Mutational analysis of a nanobody against a ketosteroid isomerase-like enzyme

The target is a ketosteroid isomerase-like enzyme from Cyanophyceae: MNPDEAAIRQVLNRWAEATREGRQDDVLAHHQDDLVIFDVLSPLRYTSAAQYRASWESWQPDARGAVLFALQDLAVEAGADVGYAFGLLQCGGTLPDGQMFSDMVRITFGLRKRDGRWKVAHQHVSRPIDRG

The starting nanobody (VHH), numbered sequentially along its chain, is: QVQLVESGGGLVQAGGSLRLSCGASGTTGNIILRGWYRQASGKQRELVASIDIGGSPDYADSVKGRFTISRDNAKNTVYLQMNSLKPEDTAVYYCKAAKLIGYATVDYWGQGTQVTVSS

Predicted complex (target, then binder):
Amino acid sequence: MNPDEAAIRQVLNRWAEATREGRQDDVLAHHQDDLVIFDVLSPLRYTSAAQYRASWESWQPDARGAVLFALQDLAVEAGADVGYAFGLLQCGGTLPDGQMFSDMVRITFGLRKRDGRWKVAHQHVSRPIDRG
Amino acid sequence: QVQLVESGGGLVQAGGSLRLSCGASGTTGNIILRGWYRQASGKQRELVASIDIGGSPDYADSVKGRFTISRDNAKNTVYLQMNSLKPEDTAVYYCKAAKLIGYATVDYWGQGTQVTVSS
């Protein structure tokens, strides 16, 4: 594995781990301040890490206990200072009544290397349209 | 938790009409009412009508042209207008919603409302 691909995988795995473990101050540690995020809910886009982070303040968790948040089938392409990655994200948790749930979504990242460090510059999470 | 309550069921003569309503209450953030299913005695639950996130409806072949689904997102309510009812429409009708928790969806079902169509 080339060093840039390994570094990108580490950045993304740390993001997933921080999210899974509820370490909120670490989740965006390797995201650019001026990134663009397309998420599954409104707004249409976030244009900064600060805007995205602030959106977490309005979230009301309905789940308890252990969280599922794992990248799967991650493909990485690394150039000298620009890269991208994509794969599946297993997500889920446990409802207050003890029922477990999980789902699978699509995720794509754009990354830039600056000062020897890879950071997420773009993040896109999507779901297929549910026919019912 | 989310609670779905159906209303509008009952006994009606063949050829008649009913309008079902389903309202969502409780922790309804990020919830969307998705559709109606029915279960006749001794049969599996089957889709009757659904409405996607963008508002596009879809219908089982057996109800096309007779049933109309609609949704009012501001009221967290979904409706099923049932016209030209037939005895084979007799069933318990359930509404379905999905709630987004993180990136995952969780399905919720109502308790059901009985529709009985007499000949």

All structures and binding outcomes here are in silico predictions, based on a model's assessment of the interface rather than on measurement.

Round 1 combines D58Y in CDR2 with T105A in CDR3, and the pair outperforms the starting nanobody in silico. Binder Asp58 has no stable partner, whereas Tyr58 lies against target Arg131, and an aromatic ring is generally a good surface for arginine. Binder Ala105 keeps the backbone hydrogen bond to target Asp103 but gives up the one made by the threonine hydroxyl. Framework Tyr37 also gains contact with target Gly132. Neither mutation is tested alone, and both enter the working design.

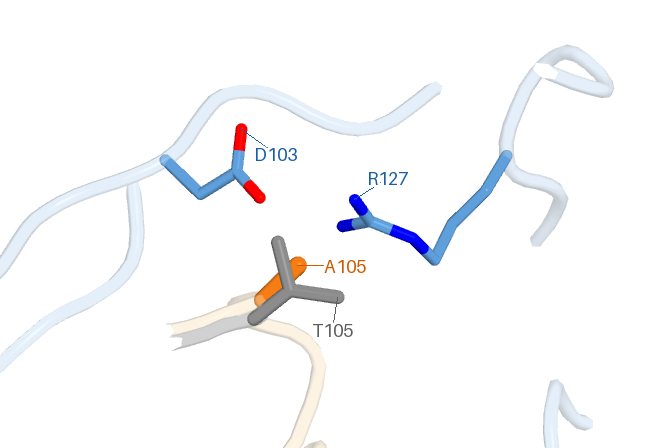
T105A is shown near target Asp103 and Arg127, with the old side chain in gray, the new one in orange and target residues in blue. Dashes in these pictures mark polar contacts in a single prediction; the text counts only contacts that most of the models share.

In round 2, T27K in CDR1 and D52N in CDR2 leave the ranking essentially unchanged. Binder Thr27 makes no lasting contact, and Lys27 only grazes target Asp62. Binder residue 52 rests on target Ile129 as either aspartate or asparagine, as might be expected of two similarly shaped side chains. Neither mutation is kept.

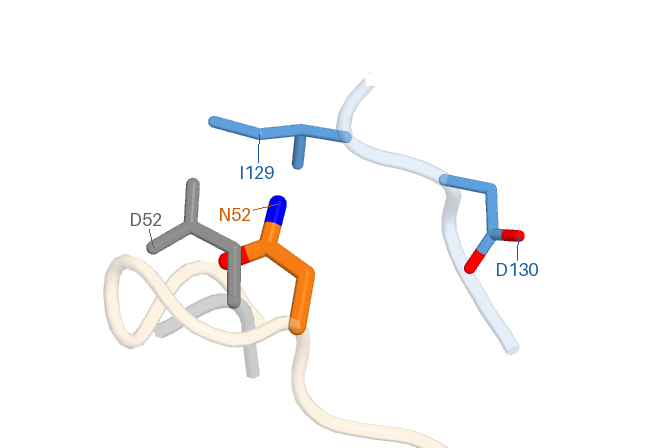
D52N is shown with target Ile129 and Asp130.

Round 3 introduces G29R in CDR1 and Y103K in CDR3, and the variant ranks higher. Binder Tyr103 sits among the nonpolar target residues Val40, Phe69, Leu89, Val105 and Val125 and hydrogen-bonds to Asp39. Lys103 still lays its aliphatic stem against target Leu89, Val105 and Val125 and keeps the backbone bond to Arg127, while its amine forms a salt bridge with Asp39 and a hydrogen bond to Tyr52. Lysine thus appears to suit a hydrophobic pocket that contains an acid. Binder Arg29, unlike the glycine, reaches target Ser58 and pairs with Asp62. Both mutations are carried forward.

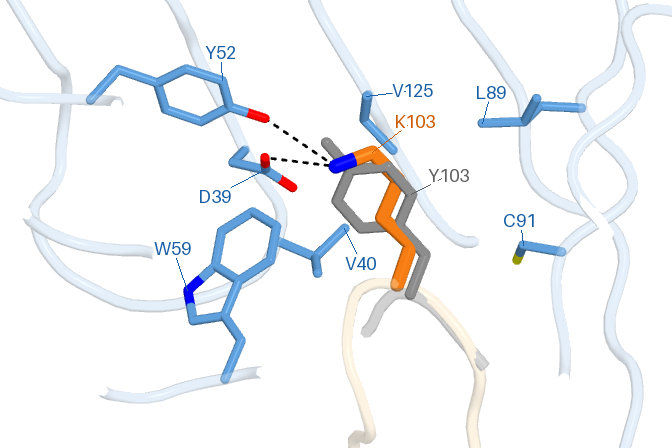
Y103K is shown among target Asp39, Val40, Tyr52, Trp59, Leu89, Cys91 and Val125.

R29N, the only mutation in round 4, ranks about level with the working design. The shorter, neutral asparagine loses both the salt bridge to target Asp62 and the contacts with Ser58. That these can go without evident cost suggests that Lys103 accounts for most of the preceding gain. The working design retains Arg29.

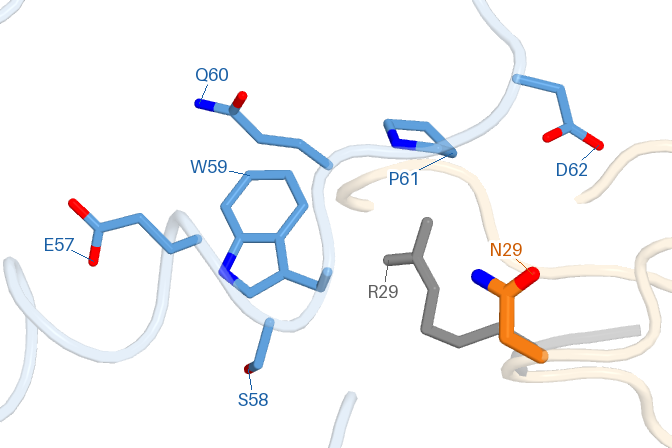
R29N is shown beside the target segment from Glu57 to Asp62.

With L33R in CDR1, the round 5 variant outperforms the working design in silico and replaces it. Binder Leu33 has no regular partner, but Arg33 lies along the target's C-terminal Asp130, Arg131 and Gly132, forming a salt bridge with Asp130 and hydrogen bonds to the backbone of Asp130 and Gly132. Binder Arg34 gives up its own polar bonds to this tail, while framework Tyr37 and Leu47 gain packing against it. A long, cationic hydrogen-bond donor at position 33 probably holds the tail in a more favorable arrangement.

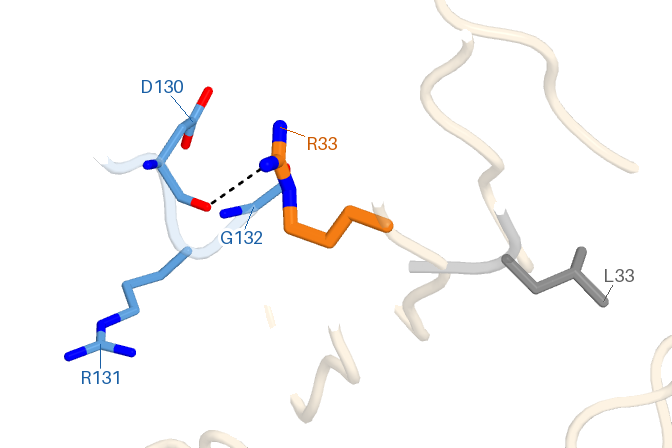
L33R is shown with target Asp130, Arg131 and Gly132, the old binder being laid onto the new pose.

Round 6 pairs Y58R in CDR2 with I101V in CDR3, and the result ranks lower. The tyrosine's packing on target Arg131 gives way to a glancing contact with Asp130, and binder Arg33, Tyr37 and Leu47 each lose some hold on the tail. The smaller Val101 still meets target Phe101 but no longer reaches Asp62. Either change could be responsible, and both are discarded.

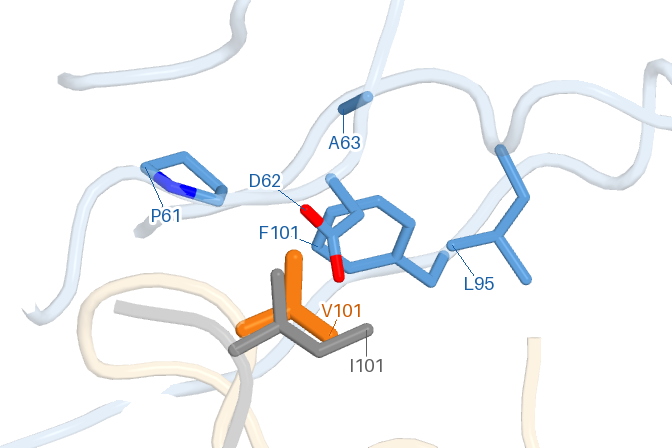
I101V is shown with target Pro61, Asp62, Ala63, Leu95 and Phe101.

S56I in CDR2 and L100V in CDR3 make no appreciable difference in round 7. Binder position 56 has no settled contact with either side chain. Binder Leu100 touches target Val40, Leu41 and Arg127, whereas Val100 reaches only Leu41, so a smaller hydrophobic residue seems adequate here. The working design stays as it is.

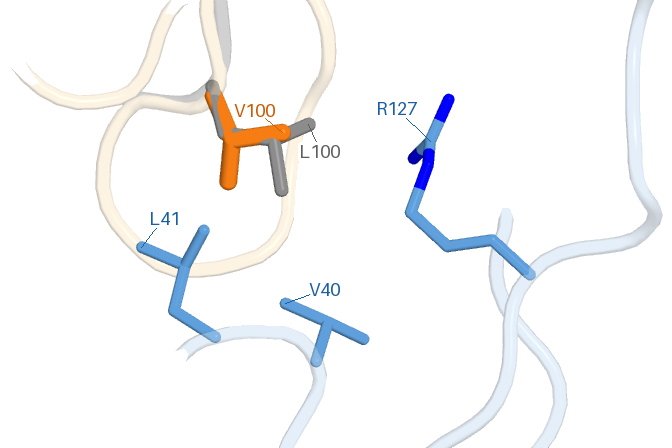
L100V is shown with target Val40, Leu41 and Arg127.

Round 8 restores two starting residues through R29G and A105T, and the variant underperforms in silico. Gly29 removes the binder's salt bridge from that position to target Asp62. Thr105 keeps the backbone bond to target Asp103 and adds side-chain hydrogen bonds to Asp103 and Arg127, so its contacts offer no explanation for the decline. Neither reversion is adopted.

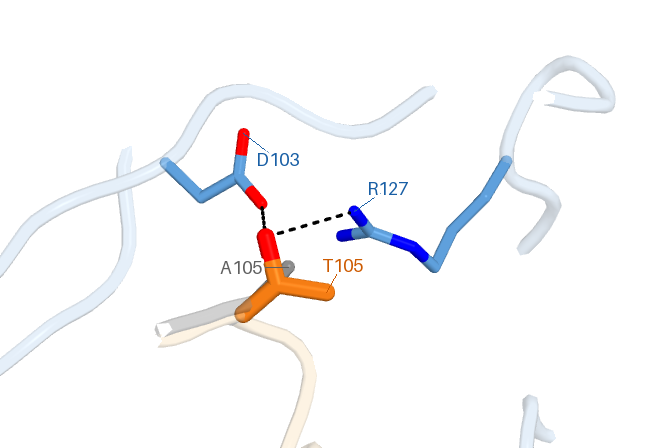
A105T is shown with target Asp103 and Arg127.

In round 9, Y58V in CDR2 together with G102Y in CDR3 ranks far lower. Binder Val58 still touches target Arg131, though with a smaller side chain. Binder Gly102 only brushes target Val40 and Leu41, while Tyr102 lies against Pro61 and Val67. The binder also loses the bonds from Gln1, Arg29 and Arg33 to target Asp97, Asp62 and Gly132, respectively. These scattered losses suggest that a bulky ring next to Lys103 shifts the binder, although its effect cannot be separated from that of Val58. The pair is dropped.

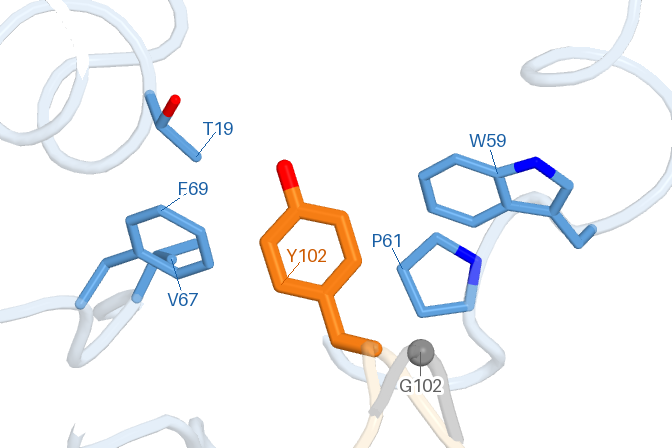
G102Y is shown with target Thr19, Trp59, Pro61, Val67 and Phe69.

Round 10 tests R29G alone, which ranks on a par with the working design and is not kept. The salt bridge to target Asp62 disappears, and binder Gln1 trades its bond to target Asp97 for a backbone bond to Asp62. This implicates A105T in the decline of round 8, at least alongside Gly29. Threonine's extra hydrogen bonds may not repay the cost of accommodating a branched, polar side chain.

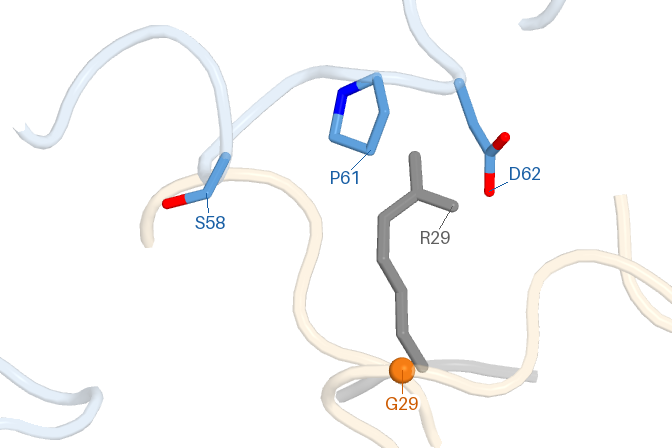
R29G is shown with target Ser58, Pro61 and Asp62.

R29S in round 11 produces no clear change in rank. Serine makes no persistent contact, so the pairing with target Asp62 is lost, as is the bond from binder Gln1 to target Asp97. Arg29 remains, but with asparagine, glycine and serine all tolerated, its salt bridge appears dispensable, perhaps because binder Lys99 already pairs with the same acid.

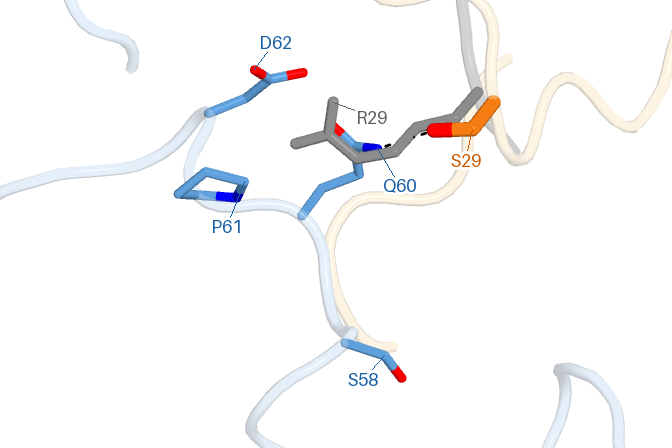
R29S is shown with target Ser58, Gln60, Pro61 and Asp62.

Round 12 makes the adjacent CDR3 mutations K99R and L100D, which underperform in silico by a wide margin. In the working design, Lys99 pairs with target Asp62 and Leu100 rests on target Val40, Leu41 and Arg127. The variant cannot be placed reliably on the target, so there are no new contacts to interpret. Arginine preserves the charge at 99, whereas aspartate would bring a carboxylate to a partly hydrophobic patch. L100D is therefore the likelier cause, though this is unproven, and both are discarded.

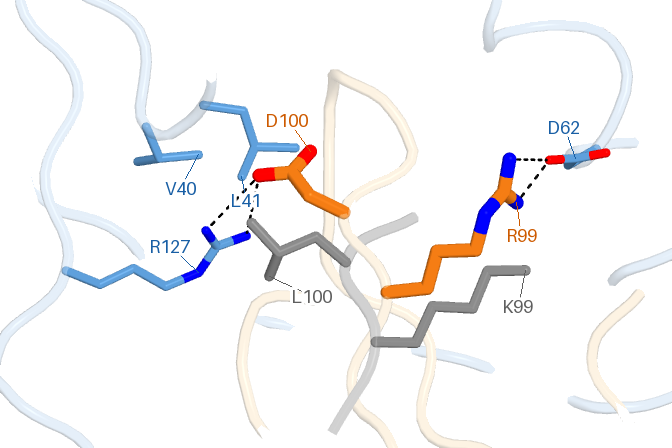
L100D and K99R are shown with target Val40, Leu41, Asp62 and Arg127.

In round 13, I53D in CDR2 and A98K in CDR3 rank higher and join the working design. Binder residue 53 has no stable contact before or after. Lys98 replaces an equally unengaged alanine and only skims target Asp130 and Gly132, while binder Arg33 and Lys96 lose hydrogen bonds to the Gly132 backbone. The contacts do not explain the gain, although longer-range attraction between Lys98 and target Asp130 is one possibility.

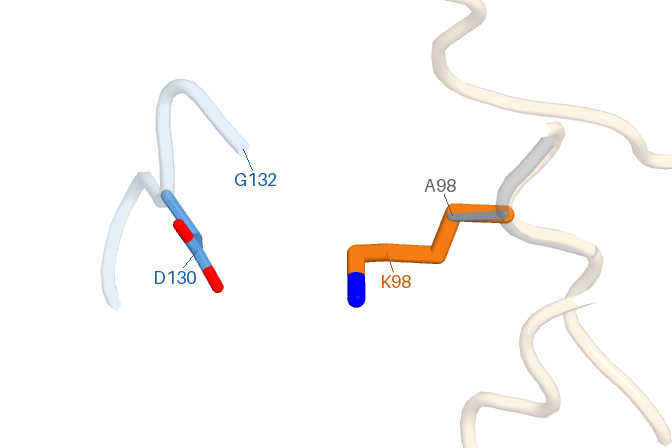
A98K is shown with target Asp130 and Gly132.

Y58R is tested by itself in round 14 and ranks lower than the working design. Binder Arg58 still lies against target Arg131, but now places two positive charges close together. Binder Arg33 loses its packing on target Arg131 and Gly132, and framework Leu47 parts from Arg131. Repulsion and loss of the aromatic face plausibly loosen the tail, which may also account for some of the decline in round 6. Tyr58 is retained.

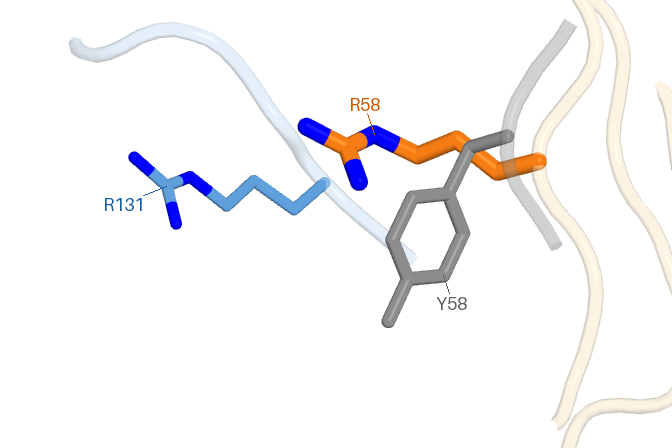
Y58R is shown with target Arg131.

Round 15 combines I32D in CDR1 with G102D in CDR3, and the ranking is about the same. Binder Asp32 loses the isoleucine's marginal contact with target Leu41. Where Gly102 barely meets the target, Asp102 packs against Trp59 but sits near the like-charged Asp39, and these effects may offset each other. Glycine is evidently not essential at 102, but neither mutation is carried forward.

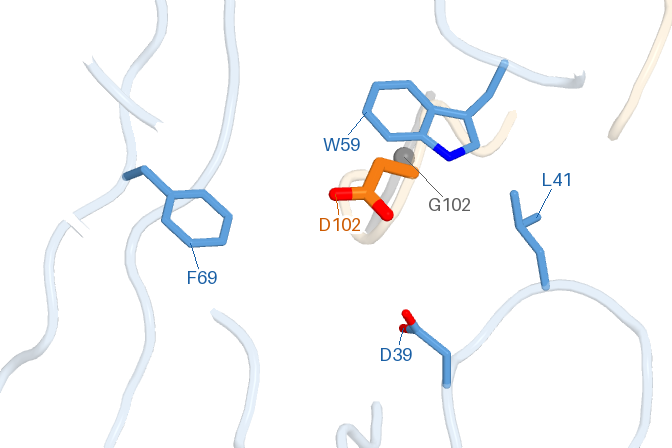
G102D is shown with target Asp39, Leu41, Trp59 and Phe69.

The best design overall is that of round 13, which carries G29R, L33R, I53D, D58Y, A98K, Y103K and T105A. It ranks far higher than the starting nanobody, and its interface is predicted with confidence. Its sequence is: QVQLVESGGGLVQAGGSLRLSCGASGTTRNIIRRGWYRQASGKQRELVASIDDGGSPYYADSVKGRFTISRDNAKNTVYLQMNSLKPEDTAVYYCKAKKLIGKAAVDYWGQGTQVTVSS

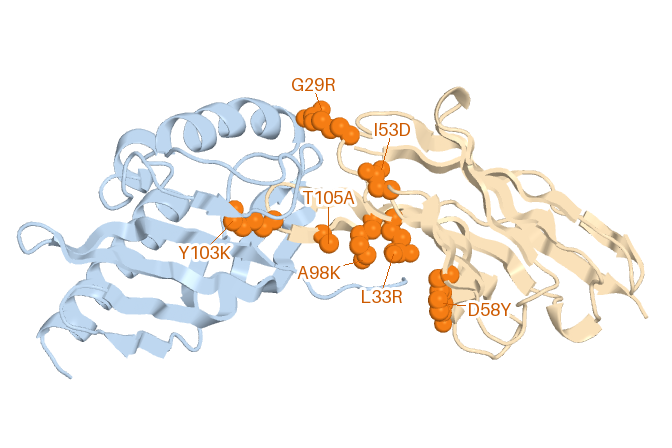
The final complex is shown with the target in pale blue, the binder in pale orange and the side chains that differ from the start as orange spheres.

The predictions favor a binder that fills the target's pocket with CDR3 and also holds its C-terminal tail. At binder position 103 they favor lysine, whose nonpolar stem and charged tip match the hydrophobic lining and target Asp39. Around it, Lys99 supplies a positive charge for target Asp62, leucine or valine at 100 covers target Leu41, and hydrophobic residues at 101, 104 and 106 meet target Phe101. Alanine appears preferable to threonine at binder position 105, where the backbone bonds to target Asp103. Along the tail, the predictions favor arginine at 33 and tyrosine at 58, supported by binder Tyr37, Leu47 and Ser50. Binder Asp53 and Lys98 are favored as a pair for unclear reasons, while position 29 is permissive. The changes to avoid are arginine at 58, beside target Arg131, and, on the weaker evidence of paired mutations, an acid at 100 or a bulky aromatic residue at 102.